The target is a DUF192 domain-containing protein.

Target sequence: MAGFRSGRFSTLKNISRSTVVAERAWLARTIFQRIRGLLFAKPLDRGEALVIPSLAPQVHTFFMNYPIDVIFLNRDNCVVALEKLEPWRISRLYSKAVCAVELTQGAVAASQTQVGDKIEGFGSN

Starting minibinder: MDDELSDEESYEFINAVQFMMYLFAKEKGMSKSEVFEMAYKRVKKYGNEEAVYFLKIFYKALNQ

Modelled complex:
């Protein structure tokens, strides 16, 4: 089933740590893509991410059967929160966040990402 | 945590989950009530406090 992977992608980098967060990060551009998210998609591979712009986003894992890592970013692309979200759960709400980045389990640790870090690569062109 | 959804944000999240349940029901050939019962059981068994609270609100919204 085609979805967000048919679109353009970019590389997300943690410039605070000089690491790569995701080699292929897709932007959820439509309301449908934002709602559908990862539902019925092939699970994210290592190095993949789904970027969901939304004011004060709250991420849920209903209907999923694997955990994900989530990075919450403010308007300056700085990390305000990090969560590992098991299936059938809802994240906490972060009022300063304007974007959630969903990644494969372990991606936060692998990129050494911490709260306060700055993330780059969001296709500002 | 002091961060809470506004009324508008609550409607948007409820509506998004409603639509997602519709998509799941359509994909799996299930009724709306069957999908809700499955989700309710899963959240009771595996969910966190946020998910449990959401289902209580979600159930109220559906029965009004």

No experiment stands behind the structures or outcomes described here; all are computed predictions.

Q: What does E4L+E50M do to the binder's interaction with the target?

A: Nothing notable; the predicted interaction holds. Binder Met50 keeps Glu50's contact with target Ile90 but gives up the salt bridge to Arg92, which therefore seems dispensable. Binder position 4 only grazes target Leu93 either way. The starting design remains the incumbent, the best so far, on which each new design is built.

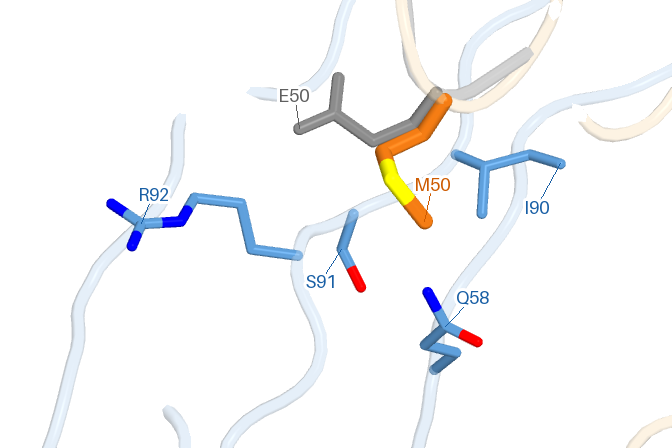
E50M near target Ile90 and Arg92, with the old side chain gray, the new one orange and target residues blue. These views use one predicted model apiece and draw its polar contacts as dashes; the description keeps to bonds found in a majority of the models.

Q: How is binding affected by M1Q+E50K?

A: Positively, the prediction says. Binder Lys50 rests on target Ile90 without the salt bridge, and binder Gln1 hardly reaches the target. Binder Asp2 gains contact with target Arg92 and a hydrogen bond to the Leu93 backbone, which may explain the improvement. Both changes enter the incumbent.

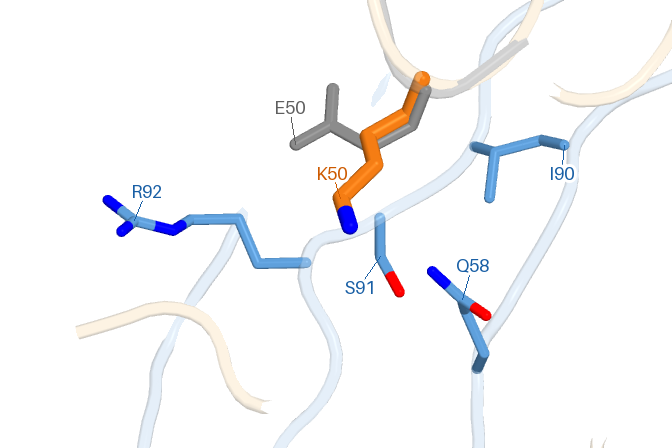
E50K beside target Ile90, Ser91 and Arg92.

Q: What consequence would you predict for target engagement from E9D+G47S?

A: Probably much weaker engagement, with no reliable bound structure. In the binder's loops, Glu9 only brushes target Ala56, and Gly47 target Trp88 and Arg89, so contacts explain little. One loop may need a backbone shape that favors glycine.

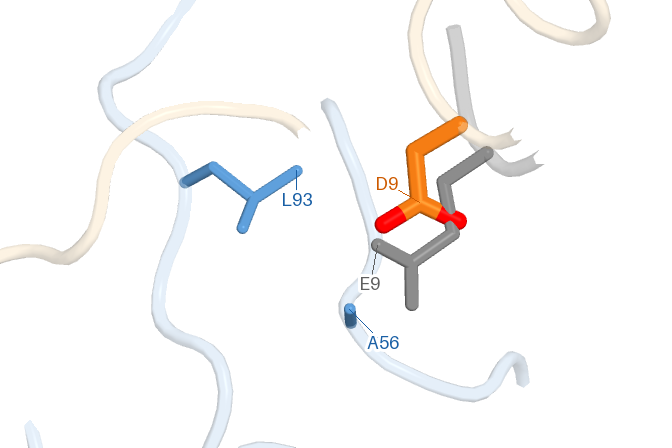
E9D near target Ala56 and Leu93.

Q: Gain, loss or no change from F24I+E27Y?

A: A large predicted loss, and the binder cannot be placed with confidence. In the incumbent, Phe24 lies against target Phe40 and Phe63, and binder Glu27 also meets Phe40. Isoleucine may fill this aromatic patch poorly, or tyrosine may crowd it.

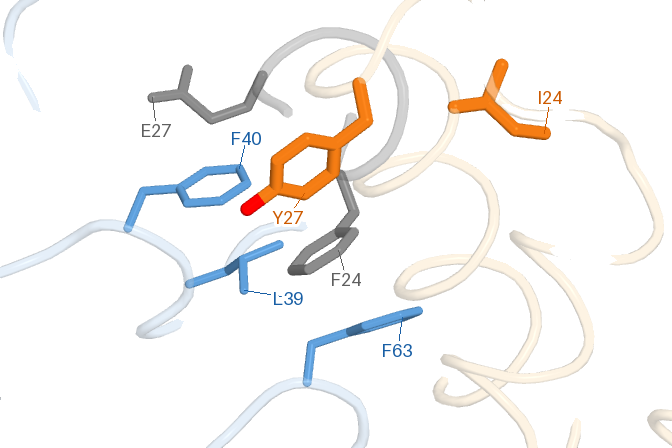
F24I+E27Y overlaid on the incumbent's pose, by target Leu39, Phe40 and Phe63.

Q: If we make L5F+R42E, do we lose affinity?

A: Yes, predicted affinity falls steeply, and no convincing complex forms. Binder Leu5 normally touches target Leu93, while binder Arg42 lies against target Trp88. Glutamate is generally a poorer partner for an aromatic ring, though the bulkier Phe5 could also be responsible.

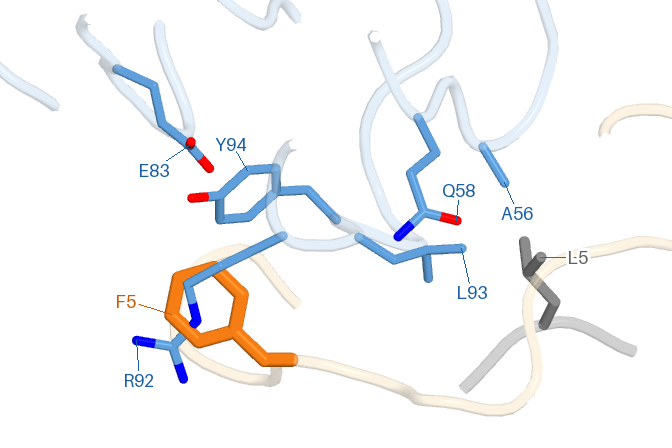
L5F overlaid on the incumbent's pose, near target Arg92, Leu93 and Tyr94.

Q: What does M20L+A51S do to the interaction?

A: It greatly loosens the modelled interaction, leaving the pose uncertain. The incumbent's Met20 reaches target Arg36, Leu39 and Phe63, and its Ala51 nestles against target Phe62, Arg89 and Ile90. Branched leucine may fit worse than flexible methionine, and serine brings a hydroxyl into largely nonpolar surroundings.

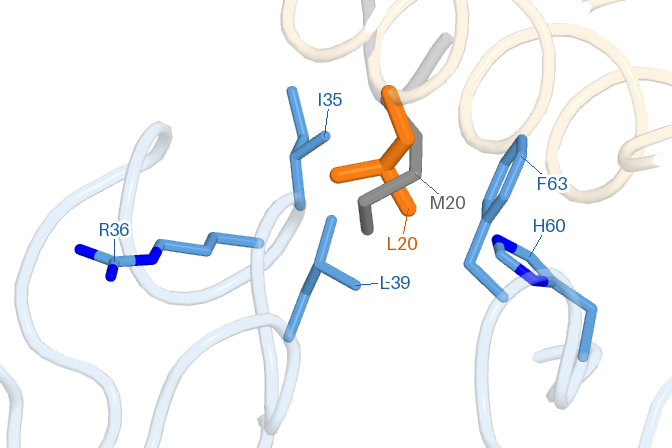
M20L overlaid on the incumbent's pose, among target Arg36, Leu39 and Phe63.

Q: How is binding affected by E9I+A39G?

A: Predicted binding hardly moves, and the incumbent stays. Binder Ala39 contacts target Phe63 and Trp88, whereas Gly39 only skims Trp88; binder position 9 remains peripheral. Binder Asp2 and Leu5 also lose their hold on the target's Arg92–Leu93 stretch, apparently at little cost.

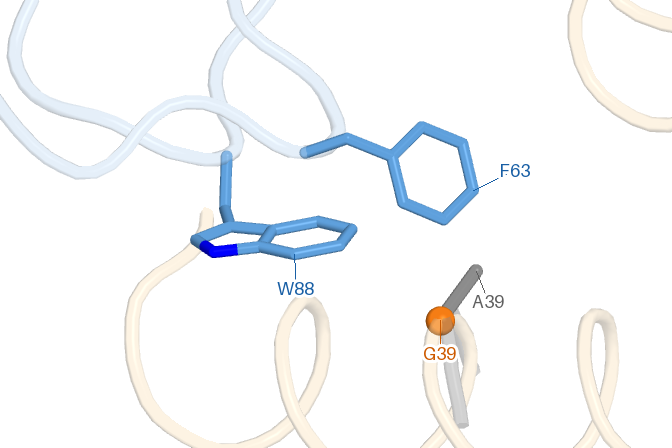
A39G beside target Phe63 and Trp88.

Q: What would you expect of target engagement after D3R+E4Y+F24L?

A: Probably far weaker engagement, without a trustworthy pose. The binder gives up Asp3, which hydrogen-bonds to target Ser95, and the Phe24 ring that meets target Phe40 and Phe63. Either could matter, while binder Glu4 has little contact to lose.

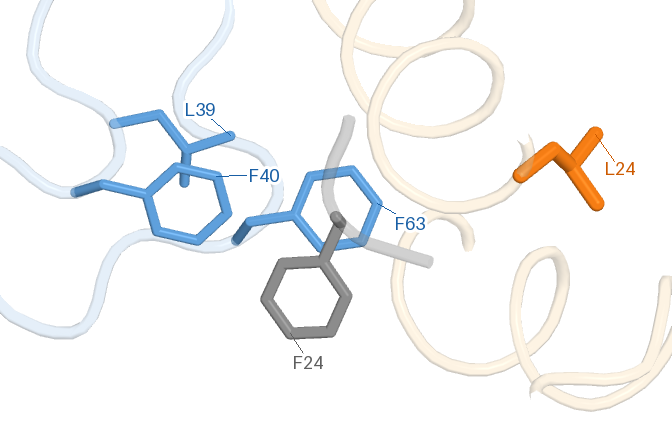
F24L overlaid on the incumbent's pose, by target Leu39, Phe40 and Phe63.

Q: Gain, loss or no change from D2L+F13I?

A: A heavy computed loss, with no dependable placement. The changes remove binder Asp2, which contacts target Arg92 and Leu93, and binder Phe13, which covers target Gln58, His60 and Ile90. Isoleucine branches close to the backbone and may sit awkwardly in this helix.

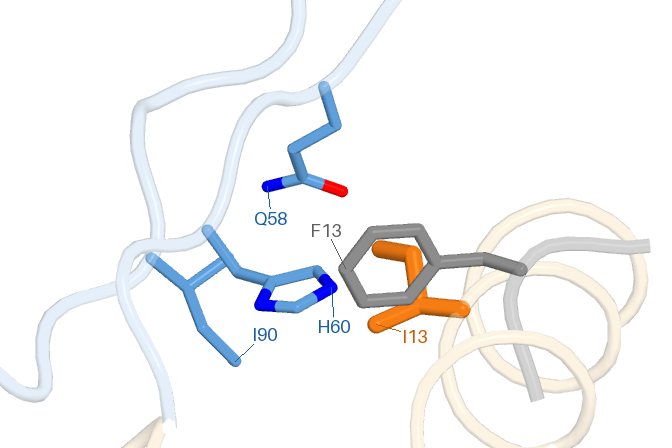
F13I beside target Gln58, His60 and Ile90.

Q: If we make F13W+F24L, do we lose affinity?

A: Yes, expected affinity drops sharply. Both new side chains keep their predecessors' target partners, and binder Leu23 gains target Phe40. However, binder Met20 loses target Arg36, and binder Asp2 and Leu5 lose their links to target Leu93. These modest shifts do not readily explain so large a drop.

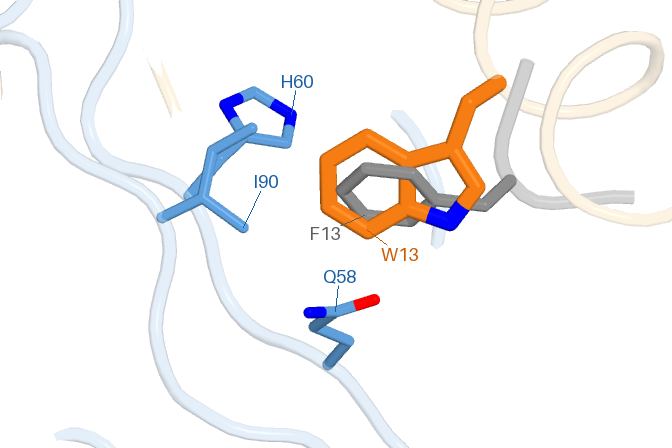
F13W against target Gln58, His60 and Ile90.

Q: What does M20Y+L23Y do to the interaction?

A: It loosens the predicted interaction severely, and no clear binding mode emerges. Binder Met20 fits against target Arg36, Leu39 and Phe63, and binder Leu23 against target Phe32. Two rigid rings with polar tips may be more than this surface can accommodate.

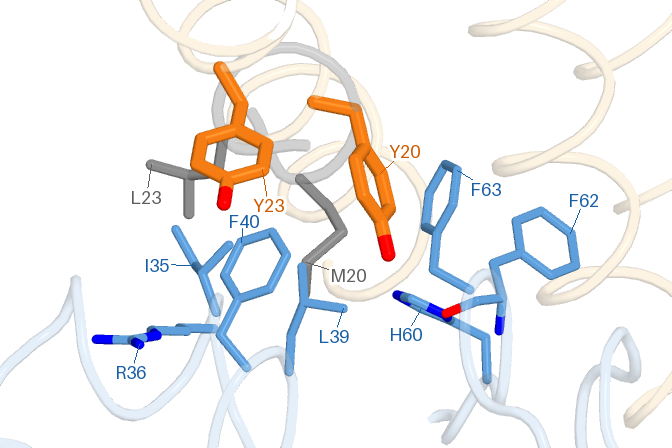
M20Y+L23Y overlaid on the incumbent's pose, near target Leu39, Phe40 and Phe63.

Q: How is binding affected by D3N+F19Y?

A: Very negatively in the prediction, which leaves the pose unresolved. Asparagine removes the charge from binder Asp3, the partner of target Ser95. Tyrosine adds a hydroxyl where binder Phe19 meets target Phe32 and Ile35, and burying it could be costly.

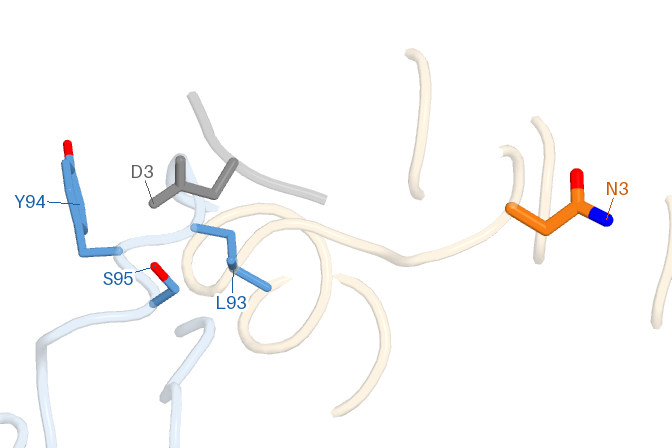
D3N overlaid on the incumbent's pose, beside target Leu93, Tyr94 and Ser95.

Q: What consequence would you predict for engagement from L23F+N48Q?

A: Probably much weaker engagement, with no credible complex. Binder Asn48 leans on target Arg89 and hydrogen-bonds to the Ile90 backbone, a geometry that longer glutamine may miss. Enlarging binder Leu23 could also crowd target Phe32.

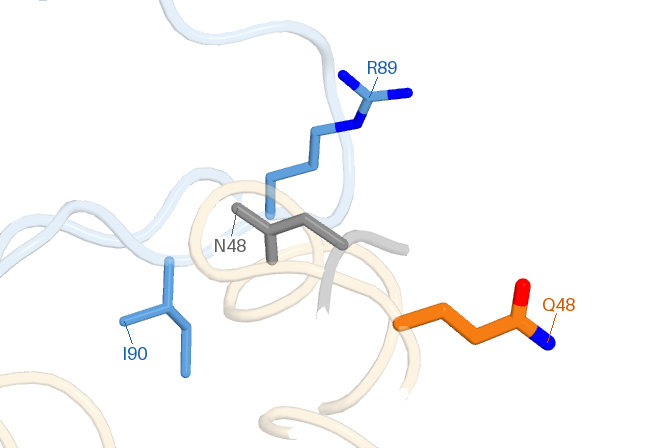
N48Q overlaid on the incumbent's pose, by target Arg89 and Ile90.

Q: Gain, loss or no change from E8N+E9V+K50Y?

A: No real change in predicted binding, so the incumbent stands. Binder Asn8 makes a backbone hydrogen bond to target Gln58, binder Tyr50 adds contact with target Arg92, and binder Val9 stays marginal. Lost contacts from binder Asp2 and Leu5 may offset these additions.

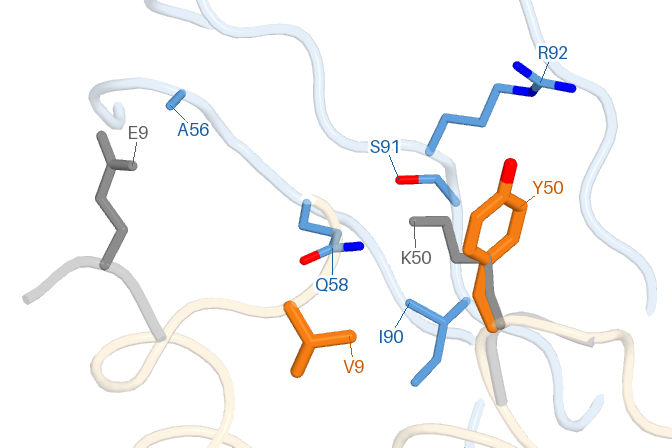
E9V+K50Y near target Gln58, Ile90 and Arg92.

Q: If we make E8N+F13S, do we lose affinity?

A: No, we are predicted to gain it. Binder Ser13 trades the ring's broad packing for a hydrogen bond to target Gln58, and binder Val17 now reaches target His60. Binder Asn8 makes no lasting contact, and binder Ala16 loses target Ile35. A small polar residue at position 13 may suit its polar neighbors, though that change is not tested alone. Both changes join the incumbent.

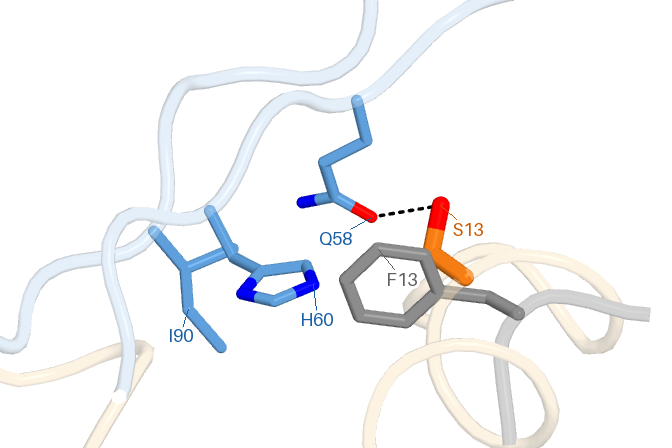
F13S beside target Gln58, His60 and Ile90.

Q: What does R42K+K50Y do to the interaction?

A: It loosens the computed interaction. Binder Lys42 still meets target Trp88, and binder Tyr50 keeps target Ile90 and Arg92 but loses Ser91. Binder Ser13 also parts from target Gln58, which may outweigh the packing gained elsewhere.

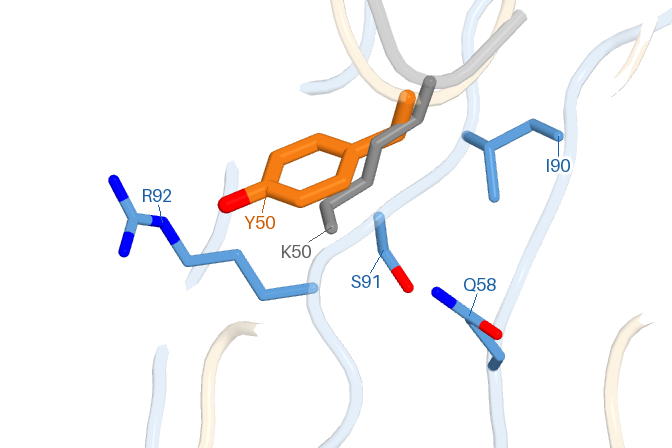
K50Y near target Ile90, Ser91 and Arg92.

Q: How is binding affected by S13V+F19L+F24Q?

A: Predicted binding suffers badly, and the binder finds no assured position. Valine lacks the hydroxyl that binder Ser13 offers target Gln58. The binder also loses the rings that meet target Ile35, Phe40 and Phe63, so polar and nonpolar contacts may weaken together.

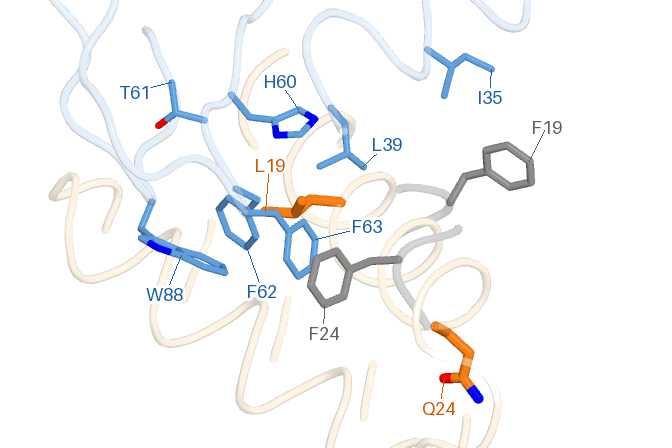
F19L+F24Q overlaid on the incumbent's pose, near target Ile35, Leu39 and Phe63.

Q: What would you expect of target engagement after E9V+A16E+K50Y?

A: Probably stronger engagement. Where binder Ala16 has no stable contact, Glu16 lies along target Ile31 and Ile35, forms a salt bridge with Arg34 and hydrogen-bonds to His60. Binder Val9 gives up Glu9's hydrogen bond to target Gln58, but binder Asn8 now bonds to Gln58 and the target's Leu93 backbone. Binder Tyr50 rests on target Arg92.

Glu16 is the likeliest contributor, since the earlier E8N+E9V+K50Y design is neutral, but that design carries Phe13, so the comparison is imperfect. All three changes are kept.

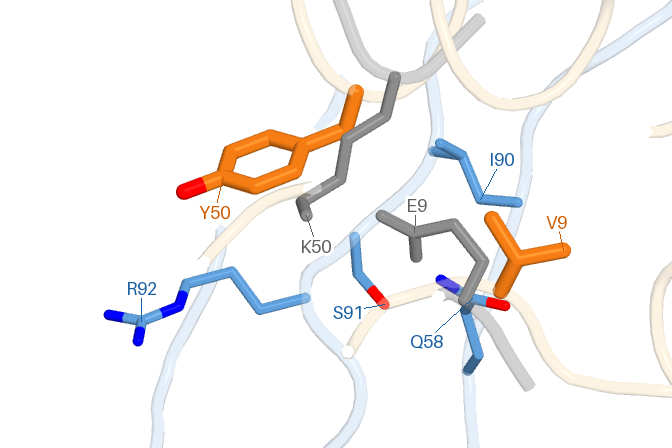
E9V+K50Y beside target Gln58, Ile90 and Arg92.

This incumbent is the best design overall. It differs from the start by M1Q+E8N+E9V+F13S+A16E+E50Y and is predicted to bind far better, with a confidently modelled interface.

Final sequence: QDDELSDNVSYESINEVQFMMYLFAKEKGMSKSEVFEMAYKRVKKYGNEYAVYFLKIFYKALNQ

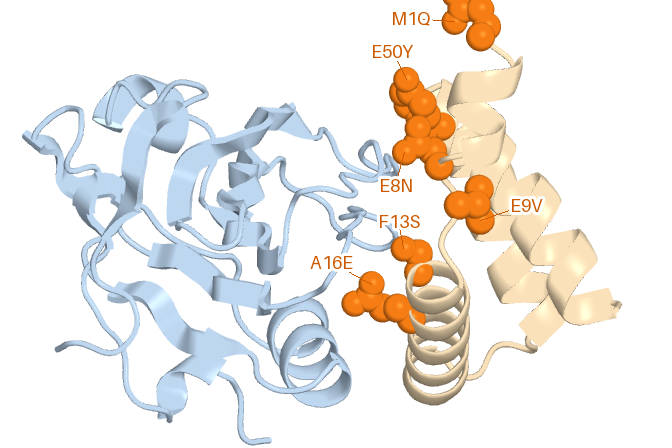
The final complex, with the target pale blue, the binder pale orange and side chains that differ from the start as orange spheres.

Against this target, the predictions favor a hydrophobic center. Binder Phe19, Met20, Leu23 and Phe24 cover target Phe32, Ile35, Leu39, Phe40 and Phe63, while binder Val17, Val43, Ala51 and Phe54 gather around target Phe62. Alongside, binder Arg42 lies on target Trp88, and binder Asn48 bonds to the target's Ile90 backbone.

Beside that center, they favor matched polar groups: a small serine at binder position 13 for target Gln58, glutamate at 16 for target Arg34 and His60, and asparagine at 8 for the target's Leu93 backbone. Binder positions 9 and 50 accept varied chemistry.

The predictions disfavor designs that replace binder Phe19, Met20 or Phe24, put an aromatic ring at 23, or place isoleucine, valine or tryptophan at 13. Each of those changes comes with others, so its individual cost remains an inference.